# An antibody against an arginine helix and an acidic loop

The target is the glutamine amidotransferase type-2 domain-containing protein from Bacteria, and the sequence here may be one domain of it. The binder is an antibody Fv, one heavy and one light variable domain. The site sets a mixed chemical problem. A helix offers two neighboring arginines alongside tyrosine and leucine, a second patch offers phenylalanine and another arginine, and the loops between them carry several acids. A binder has to answer positive charge, negative charge and greasy surface within a small area, without setting like charges against each other.

Target sequence: MKEFCGIFGVCGDVEAARRAYLGLYALQHRGQESSGIAASDGSKITVHRGMGLVRSVFATEDPFDRLRGSIAIGHNR

Starting design: VH: QVQLVQSGAEVRKPGASVKVSCKASGDFSEDDSISWVRQAPGQGLEWMGSIIPVRGKPAYAQKFQGRVTITADESTSTAYMELSSLRSEDTAIYYCARSNTKDNPFESWGKGTLVTVSS VL: DIQMTQSPSTLSASIGDRVTITCRASEGILRYLAWYQQKPGKAPKLLIYKASNLQSGAPSRFSGSGSGTDFTLTISSLQPDDFATYYCQQAIVSPYTFGGGTKLEIK

The predicted pose of the binder on its target:
């Protein structure tokens, strides 16, 4: 089984998680199984992740409310 | 309800600069963002840039990078937009608008400041 | 930058009509889409935020729908006060780009 992963990082931007989402959106592929974003404000790390395409995983209400800070890393698998 | 009061109309020659002010009726919170949006005669809305006044960190549309400077003064609850190297194409109404950083909708708008650039 | 394509650019309609205006984003913006109404000589006014939430004070005949890239503003029964220009705007990341506008005219 072949696995395709995409990683997108943002640093120094108050919209870090949102830009990581757009980066993951641009990197995603039709066979993708999961995606997630971890964000940090320098003291706390928060995570939002799930199975499926990026749009589906982040289609919850207010997906960025808990993803705070100027550092974010996104991952597709 | 937040009110945004903008400075009066300005006339400038090409090559000059203009600075427009936008005073909010209440203190800025750390979630407040002030954006500047312009509208040339008969044209649509064009986002120029924004600032989060409490954090002092502006963002600019690429088209205006290098010509626009957005600042804020928390003590007077006022944001400023300065546009340099003016051209006739910069003739427009310049609006300020307030949003929150969570959802980014422009909930309150100033009445606009007409800037006319003519020789 | 995320481009917002709005259609139609001009729409003629009669009082009482159901009116639909569309907006398409060049990238997936989830539900971070706002709609504004602007009358001549006035600042824009927020109608809809997060694609489908009616702003306080906006008439209930306005509704929004859509997510991702395709969005719709609907006026269920057109009133005289609704003749204006309507703009969509993506609100996910700066630059917070606007659509080109739809001028709604009386038929």
């Amino acid at each position: 089984m072949k696995e395709f992963c995409g990683i997108f990082g943002v640093c120094g931007d108050v919209e870090a998680a949102r830009r990581a989402y757009l980066g993951l959106y641009a990197l995603q592929h039709r066979g993708q199984e999961s995606s997630g974003i971890a964000a940090s404000d320098g003291s706390k790390i928060t995570v939002h992740r799930g199975m499926g395409l990026v749009r589906s995983v982040f289609a919850t209400e207010d997906p960025f409310d808990r993803l705070r800070g100027s550092i974010a890393i996104g991952h597709n698998r | 309800q937040v009110q945004l009061v903008q400075s009066g109309a300005e006339v400038r020659k090409p090559g000059a600069s203009v600075k427009v002010s936008c005073k909010a009726s209440g203190d800025f919170s750390e979630d407040d963002s002030i954006s500047w949006v312009r509208q040339a005669p008969g044209q649509g809305l064009e986002w120029m840039g924004s600032i989060i006044p409490v954090r002092g960190k502006p963002a600019y549309a690429q088209k205006f990078q290098g010509r626009v400077t957005i600042t804020a003064d928390e003590s007077t609850s006022t944001a400023y937009m300065e546009l340099s190297s003016l051209r006739s194409e910069d003739t427009a109404i310049y609006y300020c608008a307030r949003s929150n950083t969570k959802d980014n909708p422009f909930e309150s708008w100033g009445k606009g400041t007409l800037v006319t650039v003519s020789s | 930058d995320i481009q917002m394509t709005q259609s139609p650019s001009t729409l003629s309609a009669s009082i009482g009509d159901r009116v639909t205006i569309t907006c398409r984003a060049s990238e997936g913006i989830l539900r971070y889409l706002a709609w504004y109404q602007q009358k001549p000589g006035k600042a824009p006014k927020l109608l809809i935020y997060k694609a489908s939430n009616l702003q306080s004070g906006a008439p209930s005949r306005f509704s929004g729908s859509g997510s991702g890239t395709d969005f719709t503003l609907t006026i269920s029964s057109l009133q005289p006060d609704d003749f204006a220009t309507y703009y969509c705007q993506q609100a996910i990341v700066s630059p917070y780009t606007f659509g080109g506008g739809t001028k709604l005219e009386i038929k």

Residues are numbered sequentially along each chain, not by an antibody scheme. Both the structures and the outcomes described here are computed, not measured, so whether any candidate really binds is unknown.

In the starting model, the light chain covers the target's Arg18 helix with its first and third loops, while heavy Lys102, in the third heavy loop, reaches the acids Asp62 and Asp65. Each candidate below is built on the running best and compared with it.

## Light chain loops over Arg18, Arg19 and Phe64

The first candidate combines light Leu30Gly, Val93Asp and Ser94Asp. It comes out far behind in the prediction, and the starting design stays the running best. Leu30, in the first light loop, rests against target Tyr21, Phe58 and Phe64. In the third loop, Val93 lies on Arg18, Arg19 and Leu22, and Ser94 hydrogen-bonds to Glu15 and Arg19. The model finds no dependable placement for the variant, so it offers no new contacts to compare. One likely factor is that glycine has no side chain to cover the greasy patch Leu30 fills, though the three substitutions cannot be separated.

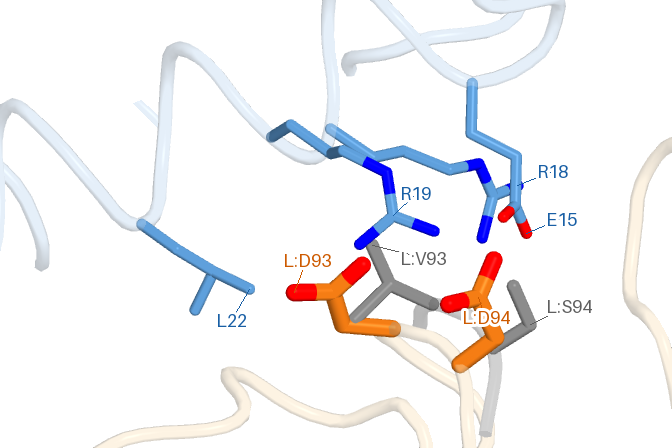
Light Val93Asp and Ser94Asp near target Glu15, Arg18, Arg19 and Leu22, with the old side chains gray, the new ones orange, the target blue, and the variant laid onto the earlier design's pose. Each close-up shows one of several predicted models, with close polar atoms joined by dashes; the text goes by what most predictions agree on, which may be fewer bonds.

The next candidate pairs light Val93Ala with Tyr96His, both in the third light loop. It is predicted to be tolerated, performing about as well as the running best, which is kept. Val93 goes from firm contact with Arg18, Arg19 and Leu22 to a light touch as alanine, and His96 no longer makes the hydrogen bond that Tyr96 makes to Glu15. Light Glu27 picks up contact with Tyr25, while light Tyr32 lets go of Arg18. Perhaps the change is mild because alanine, though smaller, is still nonpolar.

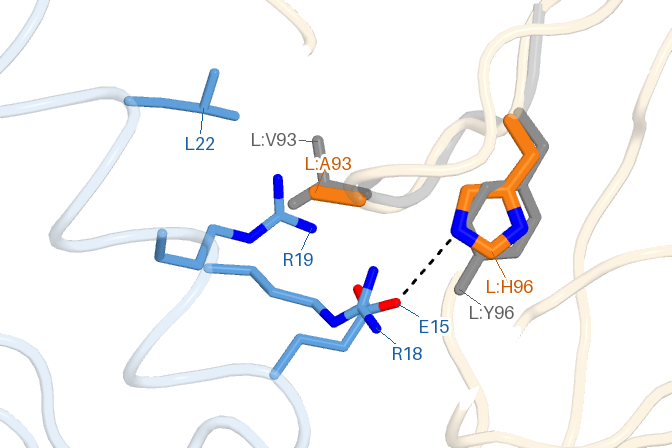
Light Val93Ala and Tyr96His near target Glu15, Arg18, Arg19 and Leu22.

Light Leu30Phe, Ser94Ala and Tyr96Asp come together in the following candidate. In silico it underperforms by a wide margin and is set aside. Before the change, Leu30 covers Tyr21, Phe58 and Phe64, Ser94 bonds to Glu15 and Arg19, and Tyr96 bonds to Glu15. Afterward the antibody's position is too uncertain to read. Asp96 would bring a negative charge toward the target's own Glu15, which may contribute, but no single substitution can be blamed.

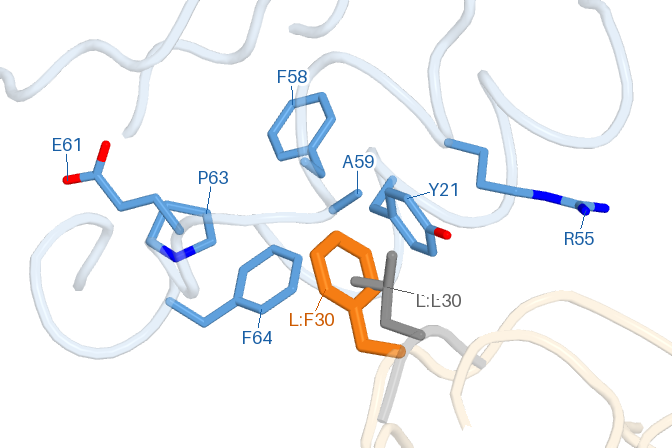
Light Leu30Phe near target Tyr21, Arg55, Phe58 and Phe64.

Another candidate places two acids side by side in the third light loop, Ala91Glu and Ile92Glu. The pair is predicted to be strongly damaging, and the running best does not change. Ala91 and Ile92 both hydrogen-bond to Arg18 through their backbones, and the Ile92 side chain also sits against Arg18, Tyr21, Leu22 and Phe64. With glutamates there, no trustworthy interface is predicted. A plausible reason is that a charged side chain fits poorly among Tyr21, Leu22 and Phe64, even with Arg18 nearby.

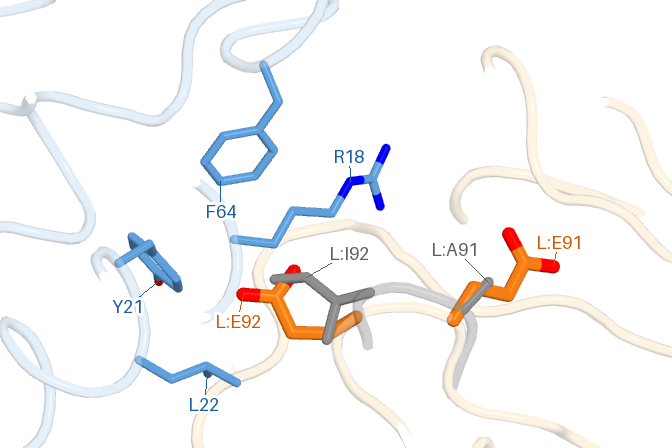
Light Ile92Glu and Ala91Glu near target Arg18, Tyr21, Leu22 and Phe64, with the variant laid onto the earlier design's pose.

## Both chains around the acidic loop

A four-part candidate joins heavy Ile52Val and Lys102Asn to light Tyr32Val and Tyr96Gly. It is expected to reduce affinity sharply, and nothing from it is carried forward. Heavy Ile52, in the second heavy loop, only grazes Val14. Lys102 does more, forming salt bridges with Asp62 and Asp65 and a backbone hydrogen bond to Arg18. Light Tyr32 lies on Arg18 and Phe64, and Tyr96 bonds to Glu15. The variant's pose is unreliable. Asparagine is neutral, so losing the positive charge opposite two aspartates probably matters, but the other changes may weigh as much.

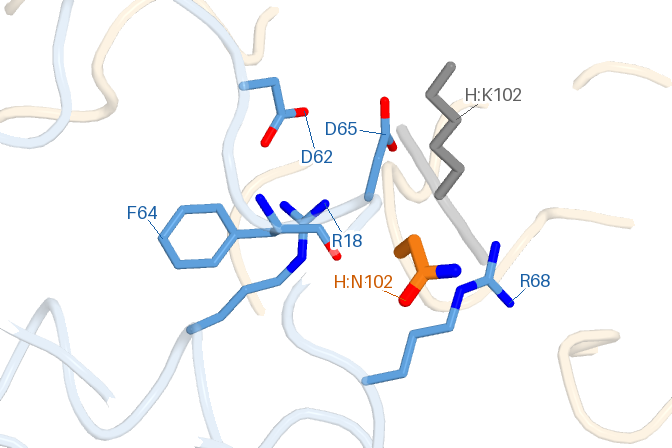
Heavy Lys102Asn near target Arg18, Asp62, Asp65 and Arg68.

Four light chain substitutions make up the next candidate: Leu30Gly, Tyr32Asn, Ser94Thr and Tyr96Leu. It falls far behind in the prediction, leaving the starting design in place. The old side chains at 30 and 32 both meet Phe64, while Ser94 and Tyr96 hold Glu15 by hydrogen bonds, with Ser94 also reaching Arg19. Again the model cannot place the variant with confidence. Glycine and asparagine together would strip greasy and aromatic surface from around Phe64, a likely part of the problem. Threonine keeps a hydroxyl group, so its share in the result is unclear.

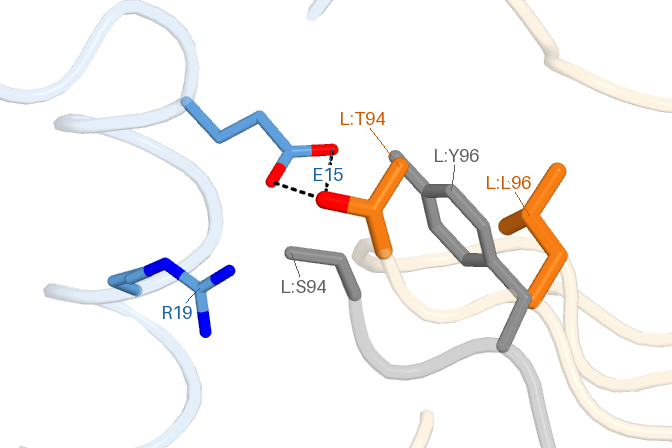
Light Ser94Thr and Tyr96Leu near target Glu15 and Arg19.

## The first light loop beside Tyr21 and Arg55

Light Gly28Asp and Leu33Val, both in the first light loop, form the next candidate. It comes out ahead in the prediction and becomes the running best, so Asp28 and Val33 are carried forward. Gly28 offers Tyr21 only a backbone hydrogen bond. Asp28 bonds to Tyr21 through its side chain, lies against Tyr25 and Arg55, and forms a salt bridge with Arg55. Position 33 has no steady target contact before or after. Light Leu30 also gains Ala59 and Val93 gains Glu15, while light Ile2 loses Leu22. The new opposite-charge pairing is the likeliest source of the gain, though Leu33Val is not tested apart from it.

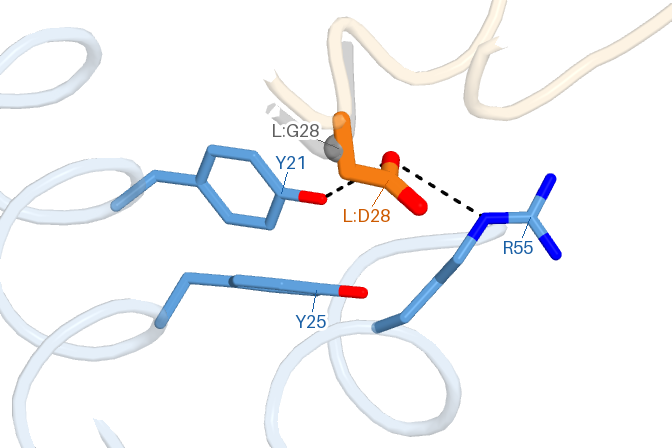
Light Gly28Asp near target Tyr21, Tyr25 and Arg55.

## The heavy chain tip between Asp65 and Arg68

In the new running best, heavy Lys102 has shifted: it keeps its backbone bond to Arg18 but now sits near the like-charged Arg68, without its earlier salt bridges. The next candidate substitutes heavy Thr101Ile and Lys102Arg. In silico it neither outperforms nor underperforms to any real degree, and the running best stays. Residue 101 merely brushes Arg18 in both forms. Arg102 keeps the backbone bond, remains close to Arg68 and now touches it, and light Asp28 adds a backbone bond to Tyr21. Lysine and arginine are both positively charged, which may be why so little changes.

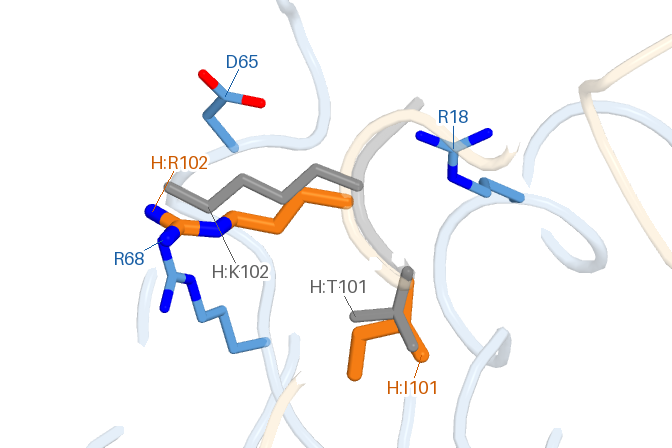
Heavy Lys102Arg and Thr101Ile near target Arg18, Asp65 and Arg68.

Heavy Lys102Arg returns in a candidate that also carries Lys57Ser and Pro105Ala. This one is predicted to bind better, and all three substitutions enter the running best. Lys57, in the second heavy loop, hydrogen-bonds to the backbone of Gly12, whereas Ser57 only skims Val14. Arg102 keeps its backbone bond to Arg18 and now lies against Asp65, still with Arg68 nearby. Position 105 makes no steady contact either way. Light Asp28 gains a hydrogen bond to Tyr25, and heavy Asp103 moves clear of the like-charged Asp62. Arginine's positive charge beside Asp65 is a reasonable partial explanation, but the trio cannot be untangled.

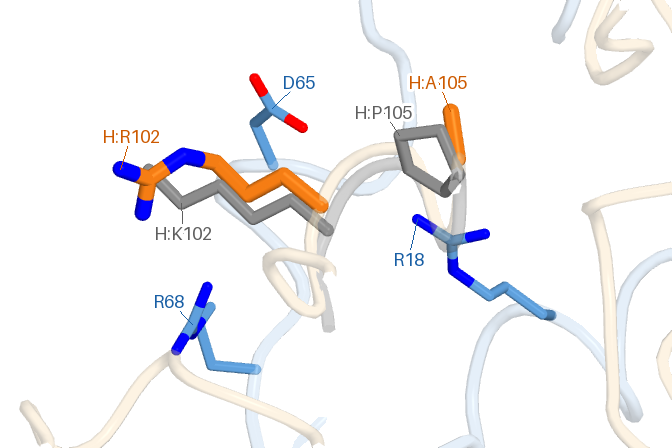
Heavy Lys102Arg and Pro105Ala near target Arg18, Asp65 and Arg68.

## The third light loop over Arg18

The next candidate joins heavy Thr101Ile to light Ile92Gln. It is predicted to be tolerated, with no clear gain or loss, and is not carried forward. Ile92 covers Arg18, Tyr21 and Phe64. Gln92 gives up the two aromatic neighbors, but its side chain hydrogen-bonds to both the backbone and the side chain of Arg18, and its own backbone bond to Arg18 remains. Heavy Ile101 gains a backbone bond to Arg18, while light Ala91 loses one. Glutamine's polarity seems to exchange greasy contact for hydrogen bonding, consistent with an even result.

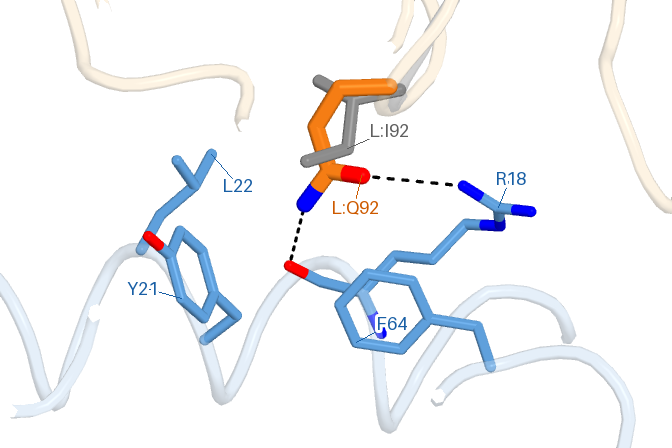
Light Ile92Gln near target Arg18, Tyr21, Leu22 and Phe64.

Light Ile92Gln appears again, this time with heavy Glu107Asp. The prediction once more shows little difference, and the running best holds. Gln92 bonds to Arg18 through both backbone and side chain, again without the Tyr21 and Phe64 contacts. Heavy position 107 stays away from the target in either form. Elsewhere, light Arg31 forms a salt bridge with Asp62, while light Val93 loses Leu22 and Tyr96 loses its packing against Glu15. These gains and losses may roughly cancel.

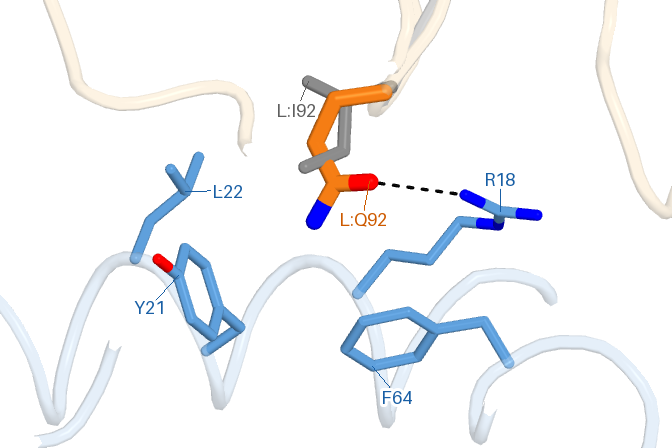
Light Ile92Gln, from the candidate that also carries heavy Glu107Asp, near target Arg18, Tyr21, Leu22 and Phe64.

## Charge and shape across both chains

Light Glu27Asp and Asp28Pro alter neighboring positions in the first light loop. The candidate comes out behind in the prediction, so Glu27 and Asp28 stay. Residue 27 just reaches Leu22 in both forms. Pro28 keeps contact with Tyr25 and makes a backbone bond to Tyr21, but the side chain hydrogen bonds and the salt bridge with Arg55 are gone. Light Tyr32 gains a hydrogen bond to Asp62, evidently not enough to compensate. Proline carries no charge to pair with Arg55, the most likely reason for the drop.

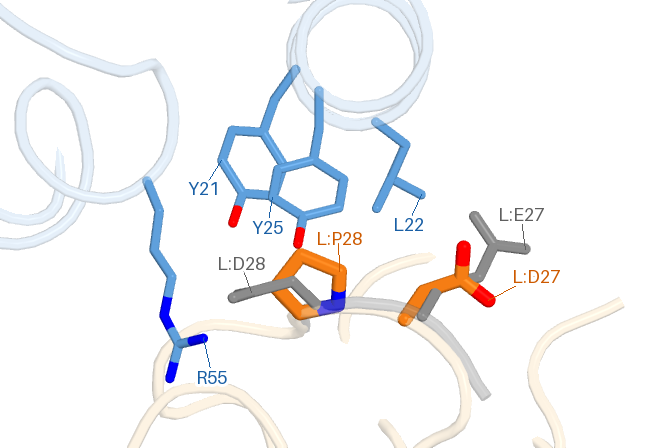
Light Asp28Pro and Glu27Asp near target Tyr21, Leu22, Tyr25 and Arg55.

Heavy Arg102Gln and light Leu30Ile are tried together next. The pair is predicted to bind worse, and neither substitution is kept. Gln102 retains the backbone bond to Arg18 and contact with Asp65, and no longer brings a positive charge near Arg68. Ile30 still meets Tyr21, Ala59 and Phe64 but loses Arg55 and Phe58. Glutamine cannot offer Asp65 a positive charge, which may count against it; the poorer coverage at light 30 could count too.

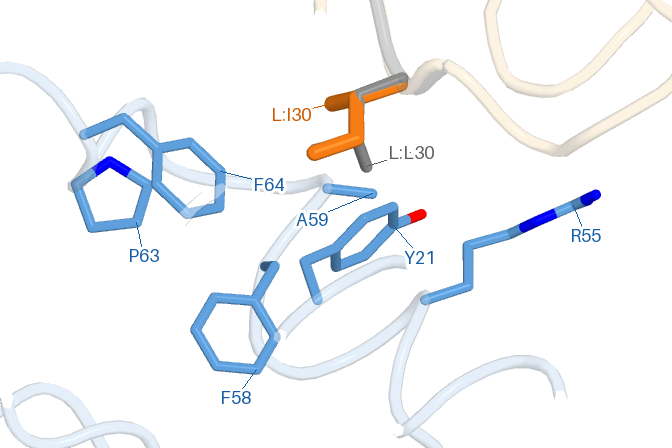
Light Leu30Ile near target Tyr21, Arg55, Phe58, Ala59 and Phe64.

Another candidate brings heavy Arg55Trp together with light Tyr32Gly and Tyr96Leu. Its predicted binding is far worse, and the running best remains. Heavy Arg55, in the second heavy loop, sits near the like-charged Arg68; Trp55 instead lies on Val14. Light Tyr32 covers Arg18, Pro63 and Phe64, and Gly32 touches nothing steadily. Leu96 likewise loses the hydrogen bond and packing that Tyr96 gives Glu15. New contacts from heavy Arg102 to Arg68 and heavy Asn104 to Glu15 do not offset this. The loss of two aromatic side chains probably outweighs what tryptophan adds.

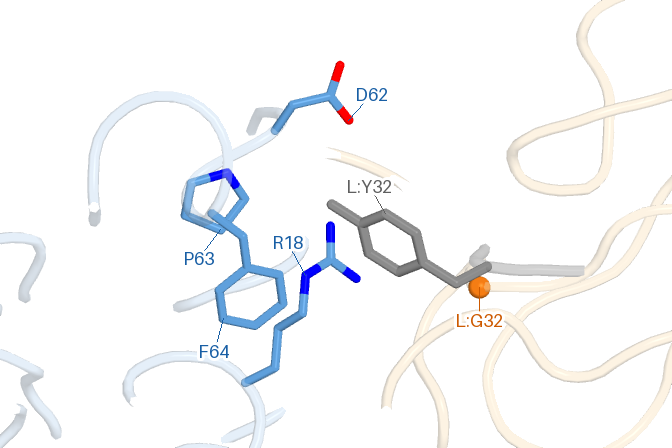
Light Tyr32Gly near target Arg18, Asp62, Pro63 and Phe64.

Heavy Arg55Lys, Asn100His and Thr101Ile join light Ile92Gln in the next candidate. It outperforms the running best in silico and replaces it, with all four substitutions carried forward. Lys55 stays close to Arg68, and position 100 has no steady contact before or after. Ile101 gains a backbone bond to Arg18. Gln92 bonds to Arg18 through its backbone and, through its side chain, to the backbone of Arg18. Heavy Arg102 now forms a salt bridge with Asp65 and touches Asp62, a charge match that may help explain the gain. Thr101Ile and Ile92Gln made little difference as a pair earlier, so Arg55Lys, Asn100His or the full combination seems to matter, but the contacts do not show which.

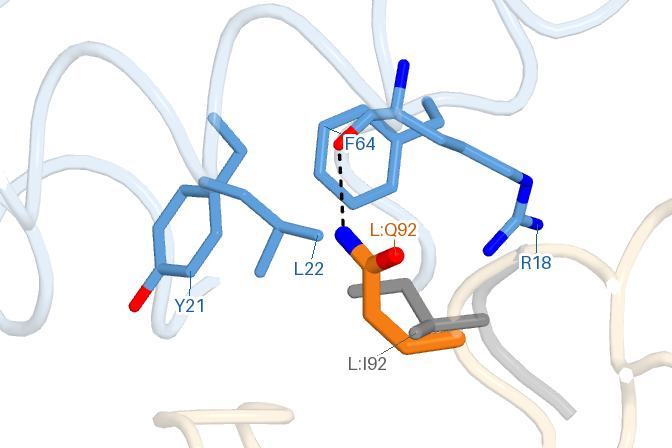
Light Ile92Gln, from the candidate that also carries three heavy chain substitutions, near target Arg18, Tyr21, Leu22 and Phe64.

Heavy Ser57Asn, light Asp28Arg and light Ala91Ile are combined next. The candidate is predicted to be severely damaging, and the running best is unchanged. Ser57 rests on Val14, Ala91 lightly meets Arg18, and Asp28 holds Tyr21 and Arg55 by a hydrogen bond and a salt bridge. The variant has no reliable pose. Arg28 would set positive charge against Arg55 where there had been an opposite-charge pair, a likely contributor among three untested parts.

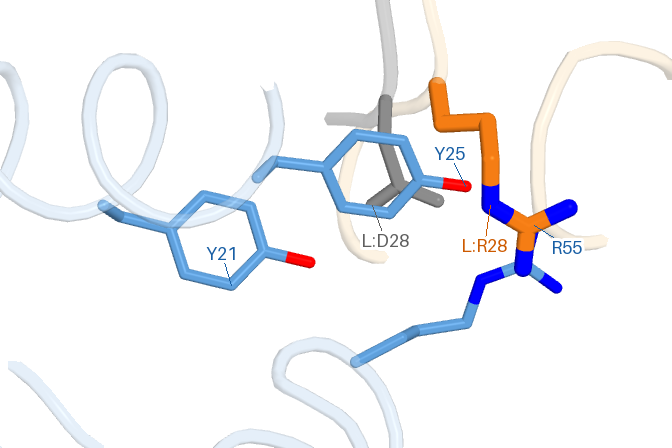
Light Asp28Arg near target Tyr21, Tyr25 and Arg55, with the variant laid onto the earlier design's pose.

A candidate with heavy Asp103Asn and light Glu27Asp, Leu30Phe and Ser94Asn comes last. It is expected to reduce affinity greatly and is not adopted. Heavy Asp103 and light Glu27 make only slight contact, with Arg18 and Leu22 respectively. Leu30 covers Tyr21, Arg55, Phe58 and Phe64, and Ser94 bonds to Glu15 and Arg19. No dependable interface replaces these. Phenylalanine is larger than leucine and may not fit the same space, though Ser94Asn could be equally responsible.

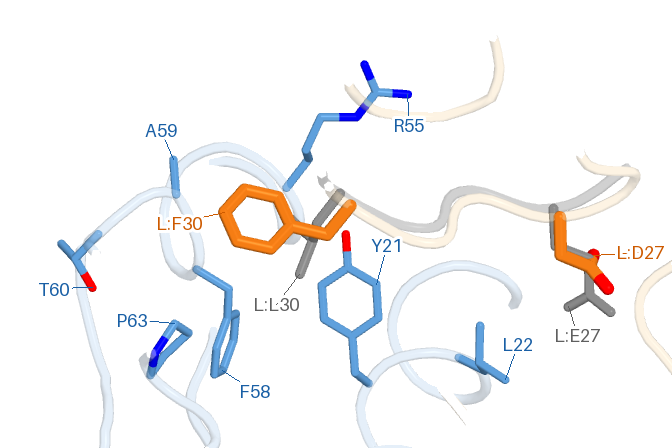
Light Leu30Phe and Glu27Asp near target Tyr21, Leu22, Arg55 and Phe58.

The overall best is therefore the candidate that brought in heavy Lys55, His100 and Ile101 with light Gln92, on top of the earlier gains. It is predicted to bind far better than the starting design, although confidence in its modelled interface is only moderate.

Final design: VH: QVQLVQSGAEVRKPGASVKVSCKASGDFSEDDSISWVRQAPGQGLEWMGSIIPVKGSPAYAQKFQGRVTITADESTSTAYMELSSLRSEDTAIYYCARSHIRDNAFESWGKGTLVTVSS VL: DIQMTQSPSTLSASIGDRVTITCRASEDILRYVAWYQQKPGKAPKLLIYKASNLQSGAPSRFSGSGSGTDFTLTISSLQPDDFATYYCQQAQVSPYTFGGGTKLEIK

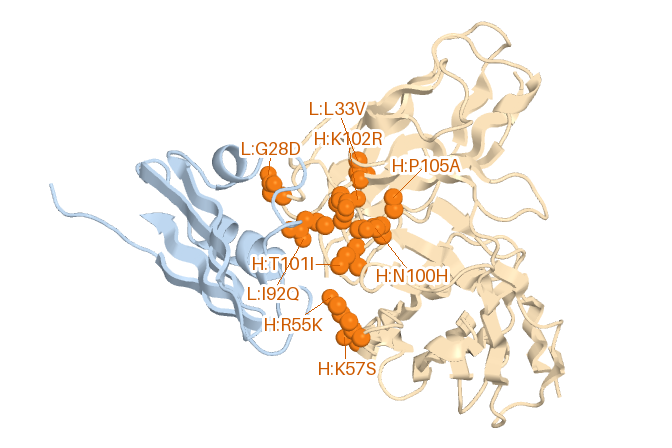
The whole final complex, with the target pale blue, the binder pale orange, and the side chains that differ from the start shown as orange spheres.

## What this target wants from a binder

The predictions favor matching each charge on this surface with its opposite. At light 28, an acid facing Arg55 is favored: aspartate arrives with a gain, while proline and arginine both accompany losses. At heavy 102, a positive side chain near Asp62 and Asp65 is favored. Arginine appears in both later improvements, whereas asparagine and glutamine appear only in weaker candidates.

The greasy and aromatic positions of the light chain look best left alone. Leucine at 30 covers Tyr21, Phe58 and Phe64, and glycine, phenylalanine and isoleucine all accompany losses. Tyrosine at 32 fares better than valine, asparagine or glycine. Tyrosine at 96 bonds to Glu15; histidine is tolerated there, but aspartate, glycine and leucine come with large losses. Position 93 accepts alanine, while aspartate appears in a failed combination.

Serine at light 94, bonded to Glu15 and Arg19, should be kept: aspartate, alanine, threonine and asparagine all sit in candidates that fall far behind. Light 92 can be isoleucine or neutral, polar glutamine, but glutamate is best avoided. Small alanine at light 91 is the safer choice over glutamate or isoleucine.

On the heavy chain, lysine at 55 and serine at 57 belong to the best design, while tryptophan and asparagine at those positions accompany large losses. Most of these substitutions were tried in company, so the advice about any single position is provisional. Testing them one at a time would show which ones truly carry the predicted effect.